Substitutions in a minibinder directed at a TatD family DNase

The target is a TatD DNase family protein from Bacteroidota, and the sequence used may represent one domain of it. Its site combines aromatic side chains, small hydrophobic patches and charged loops, and the binder set against it has 63 residues. All structures and effects described here are computational predictions, judged at the binding interface, and none is measured.

Target sequence: MLIDTHSHIYLPEFDDDRLDVIARAKATDIRHIILPNVDKETLEPMWNLEVMDQAYFHAAIGLHPTSVNANYRAELKWVKSELDRRYYCAIGEVGIDLYWDKTFRDEQIMAFEQQLQWAIDYQLPVIIHQRNAFEEAISSVEKYHHTGLSGIFHSFGGSEEEANRILALDNFFLGINGVVTFKNSHLADTLTQVPLNRLVLETDAPYLTPVPYRGKRNESSYLTFIAKTISEIYHTTTEEVEEITSRNALSLFSL

Starting binder sequence: SIKRMLLFAPGLEDMDEEELIELFKEQEGVEFPDGEVNFEDFEKQDFDDEELELIKKFLEDFQ

At the outset, the binder's first helix and following loop lie among target Val38, His64, Trp100, Arg131 and Tyr207. Its second helix follows the target loop from Arg214 to Lys216, and its fourth meets target Tyr99 and Trp100. Every change is made in the binder, and each mutant is compared with the current lead, initially the starting design.

The first mutant, p.Met5Leu in the first helix with p.Glu22Ala in the second, is probably a worse binder. Leucine keeps methionine's contact with target Tyr207, and position 22 only grazes target Arg214 and Gly215 in either form. Binder Ala9 loses its backbone hydrogen bond to target Arg131, while binder Asp16 gains a salt bridge to target Arg214. Neither change can be blamed individually.

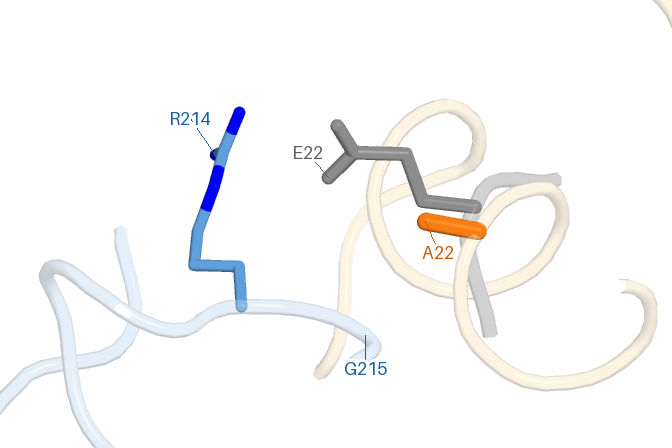
The p.Glu22Ala change near target Arg214 and Gly215, with the old side chain in gray, the new in orange and target residues in blue. These views use one predicted model apiece and draw its polar contacts as dashes; some don't hold up in repeat predictions, and the text doesn't count them.

With p.Glu22Pro alone, the binder is likely much poorer than the current lead. Proline rests against target Gly215, which glutamate hardly reaches, so the contacts do not explain the decline. Lacking an amide hydrogen, proline may strain the second helix.

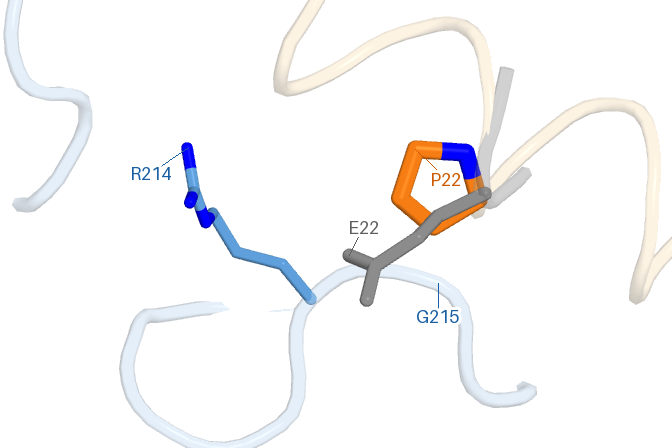
The p.Glu22Pro change near target Arg214 and Gly215.

The p.Leu6Thr change severely compromises predicted affinity. Binder Leu6 packs against target Trp100 and hydrogen-bonds through its backbone to that residue and target Arg131, whereas the mutant cannot be placed reliably. Threonine, smaller and polar, presumably covers the indole ring less well.

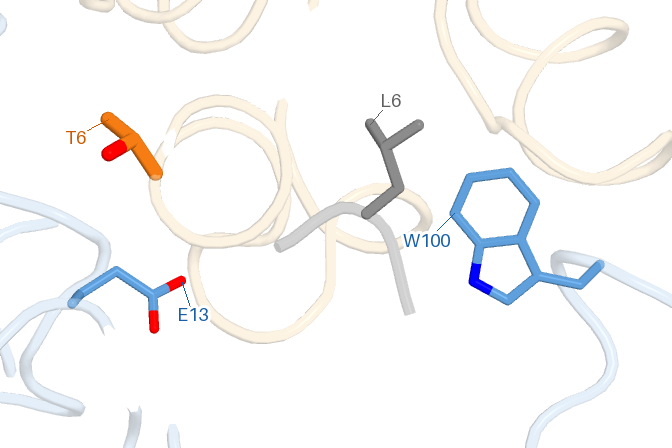
The p.Leu6Thr change, overlaid on the earlier pose, with target Glu13 and Trp100.

In the loop after the first helix, p.Asp14Glu is probably neutral. The longer side chain keeps its charge and its contact with target Val179 and also reaches target Phe182, without evident benefit.

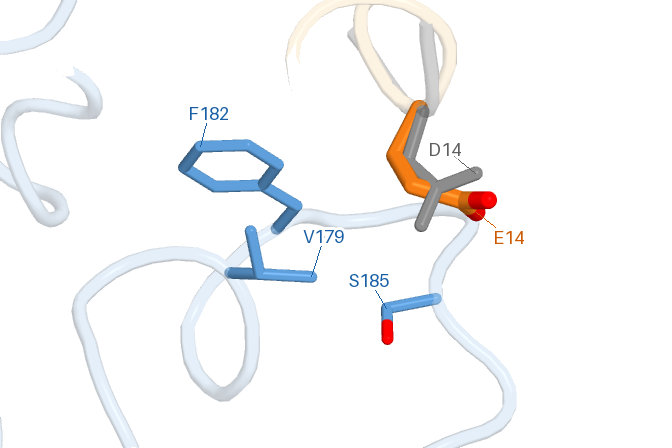
The p.Asp14Glu change among target Val179, Phe182 and Ser185.

Combining p.Arg4Lys and p.Leu7His likely gives a far poorer binder. Binder Arg4 originally forms salt bridges with target Asp39 and Glu41, and binder Leu7 lies against target Trp100, but the mutant has no dependable pose. Lysine may bridge the acids less well than a broad guanidinium group, or polar histidine may suit the indole poorly.

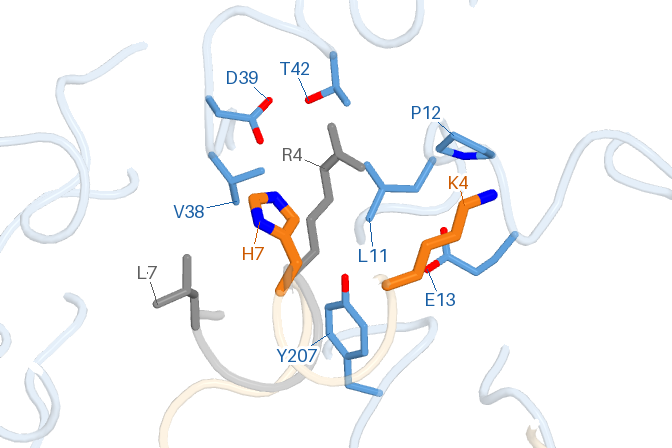
The p.Arg4Lys and p.Leu7His changes, overlaid on the earlier pose, with target residues including Leu11, Val38, Asp39 and Tyr207.

The pair p.Asp14Leu and p.Glu22Ala is predicted to spare affinity. Position 14 exchanges packing against target Val179 for a backbone hydrogen bond to target Asn184, and binder Ala22 remains peripheral. Alanine thus seems tolerable, casting some suspicion on leucine at position 5 in the first mutant. The bond from binder Ala9 to target Arg131 disappears here too, so it appears dispensable.

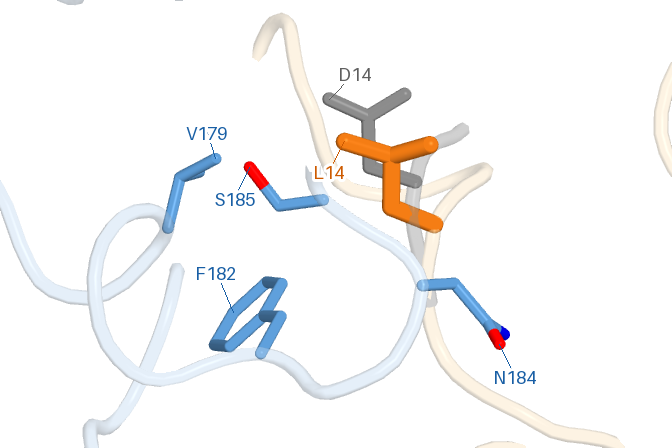
The p.Asp14Leu change among target Val179, Phe182, Asn184 and Ser185.

Next, p.Glu13Ser in the loop with p.Leu54Ile in the fourth helix probably makes a much worse binder. The salt bridge from binder Glu13 to target Arg131 becomes an uncharged hydrogen bond, and binder Pro10 loses its backbone bond to target Ser155. Isoleucine still contacts target Trp100, so the lost charge is the more obvious suspect, though it is not isolated.

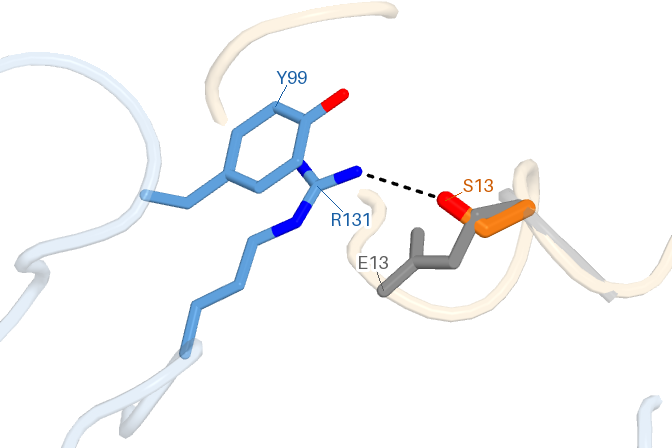
The p.Glu13Ser change beside target Tyr99 and Arg131.

With p.Met5Tyr and p.Glu26Tyr, the binder likely falls far below the current lead. Binder Tyr5 retains contact with target Tyr207 and adds a hydrogen bond to the backbone of target Leu208, while binder Tyr26 stays against target Gly215 but forfeits the salt bridge to target Lys216. The missing charge or the bulk of either ring could be responsible.

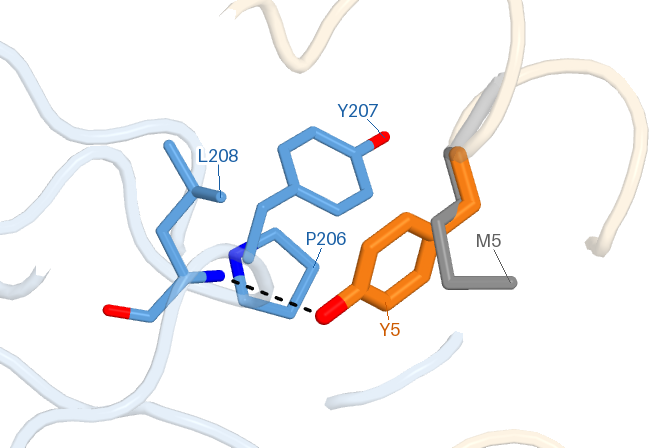
The p.Met5Tyr change beside target Pro206, Tyr207 and Leu208.

The p.Glu13Leu change compromises predicted affinity. Leucine settles against target Tyr99, giving up the salt bridge to target Arg131. Together with the serine mutant, this suggests that the arginine needs an acidic partner.

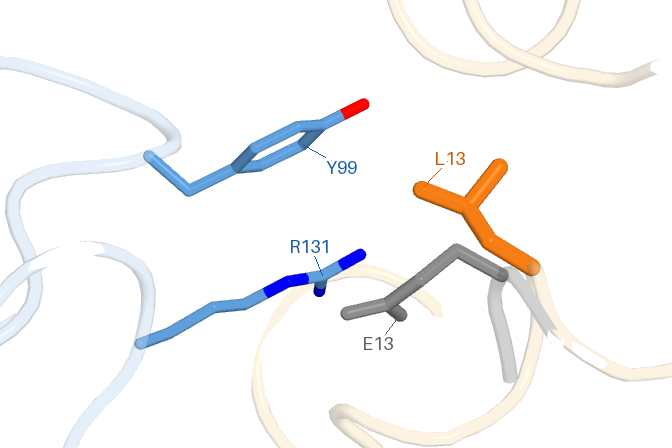
The p.Glu13Leu change beside target Tyr99 and Arg131.

In the second helix, p.Gln27Leu probably yields a better binder. Glutamine hydrogen-bonds to the backbone of target Gly215, whereas leucine packs against target Tyr207 and Arg217. Covering an aromatic ring and arginine's aliphatic stem plausibly outweighs a polar bond that competes with water. This mutant becomes the current lead.

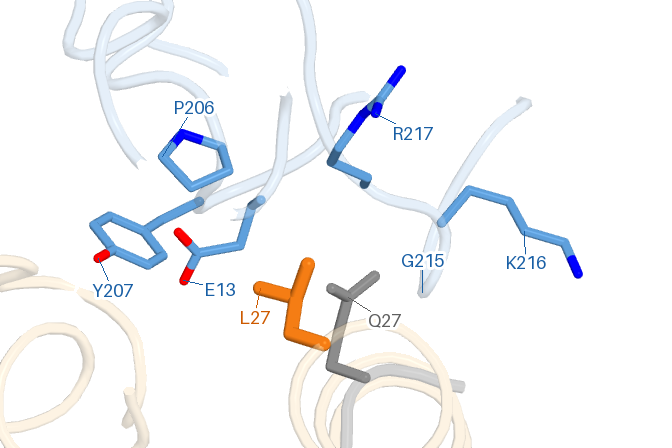
The p.Gln27Leu change with target residues including Pro206, Tyr207, Gly215 and Arg217.

With p.Lys57Arg in the fourth helix, the binder is likely poorer than the current lead. Arginine preserves lysine's packing against target Trp100 and its hydrogen bond to that residue's backbone, and adds one to the backbone of target Tyr99. These contacts leave the decline unexplained, although binder Met15 does lose touch with target Arg214.

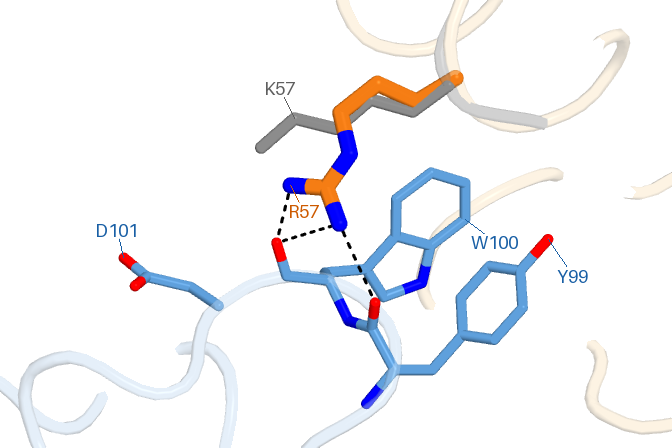
The p.Lys57Arg change beside target Tyr99, Trp100 and Asp101.

Together, p.Leu7Val and p.Glu19Asp boost predicted affinity. Both shorten a side chain while keeping its partners: position 7 still packs against target Thr66 and Trp100, and position 19 still forms a salt bridge with target Arg214. Binder Ala9 and Leu12 regain contact with target Leu208, although a few contacts elsewhere lapse. The loop may therefore seat better, but neither change can be credited alone. Both join p.Gln27Leu in the current lead.

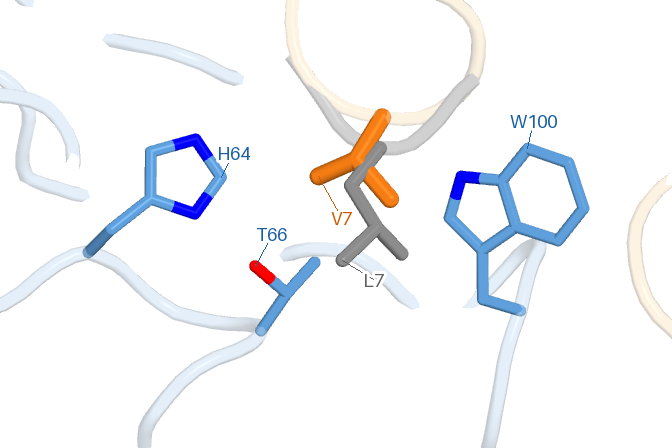
The p.Leu7Val change among target His64, Thr66 and Trp100.

In the first helix, p.Met5Leu with p.Phe8His probably gives a much worse binder. Position 5 again keeps target Tyr207. Binder His8, however, leaves the phenylalanine's place against target Val38 and His64 to hydrogen-bond with target Asp204 and pack against target Tyr207. The new bond may be poor compensation for the hydrophobic contact.

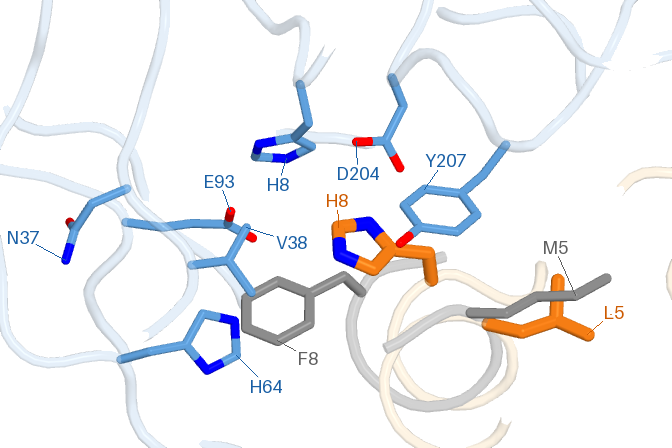
The p.Phe8His and p.Met5Leu changes with target residues including Val38, His64, Asp204 and Tyr207.

With p.Asp14Leu alone, the binder is likely on par with the current lead. Aspartate now only skims the target, while leucine touches target Ser185 and bonds through its backbone to target Asn184. Position 14 appears to accept acidic and hydrophobic residues alike.

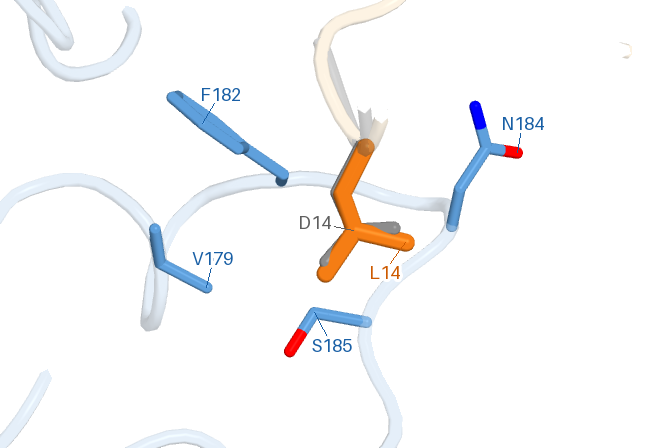
The p.Asp14Leu change among target Val179, Phe182, Asn184 and Ser185.

On its own, p.Phe8His sharply compromises predicted affinity. Histidine again turns from target Val38 and His64 toward target Asp204, and the pose shifts, separating binder Met5 and Ala9 from target Tyr207 and binder Val7 from target Trp100. This change is thus sufficient for a large decline, suggesting that phenylalanine anchors the helix.

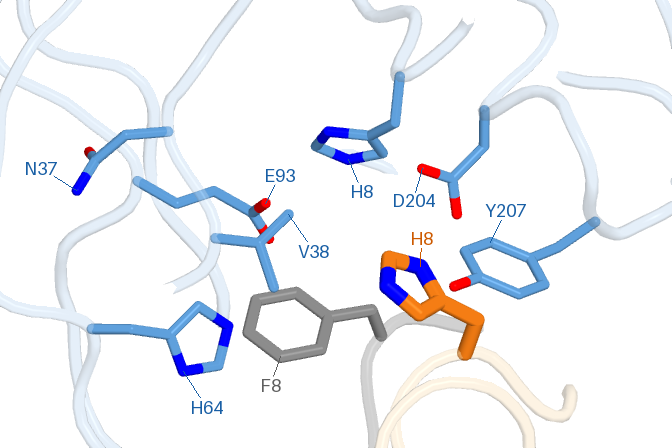
The p.Phe8His change with target residues including Val38, His64, Asp204 and Tyr207.

Across the first and second helices, p.Phe8His with p.Glu22Ala is probably a worse binder. Here histidine stays against target Val38 and His64, hydrogen-bonding to the latter, and alanine keeps glutamate's contact with target Gly215. The retained placement may explain the smaller penalty, but even so the polar ring seems an inferior substitute for phenylalanine.

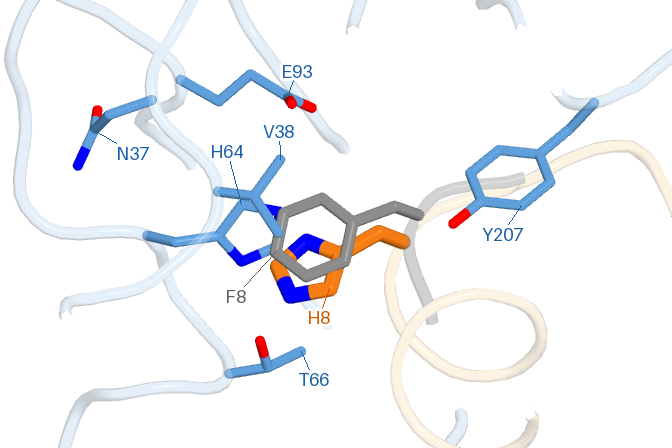
The p.Phe8His change with target residues including Asn37, Val38, His64 and Thr66.

The best design overall carries p.Leu7Val, p.Glu19Asp and p.Gln27Leu. It is predicted to bind far better than the starting design, and its interface is modelled with confidence.

Final binder sequence: SIKRMLVFAPGLEDMDEEDLIELFKELEGVEFPDGEVNFEDFEKQDFDDEELELIKKFLEDFQ

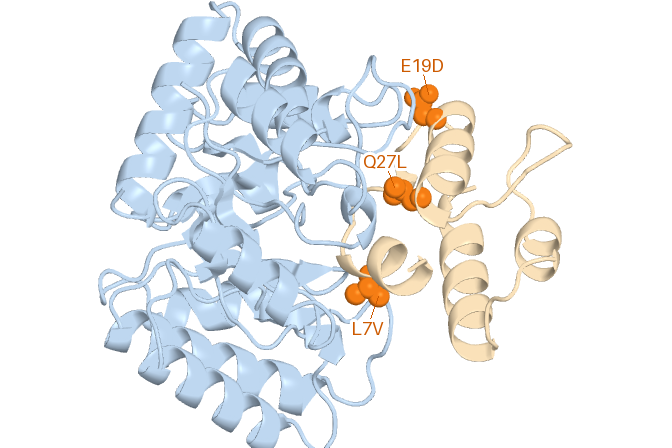
The final complex, with the target in pale blue, the binder in pale orange and side chains that differ from the start as orange spheres.

For this target, the predictions favor a hydrophobic core: binder Phe8 against target Val38 and His64, binder Leu6 and Val7 against target Trp100, and binder Leu27 against target Tyr207 and Arg217. Around it they favor complementary charges, with binder Glu13 facing target Arg131 and, on evidence from paired changes only, binder Asp19 facing target Arg214 and binder Arg4 facing target Asp39 and Glu41. Binder Lys57 is preferred to arginine beside target Trp100, and binder Met5 is tentatively worth keeping against target Tyr207, while position 14 is permissive. The predictions discourage polar replacements at binder positions 6 and 8, removal of the charge at 13, and proline at 22, and they give no reason to trade hydrophobic packing for an extra hydrogen bond.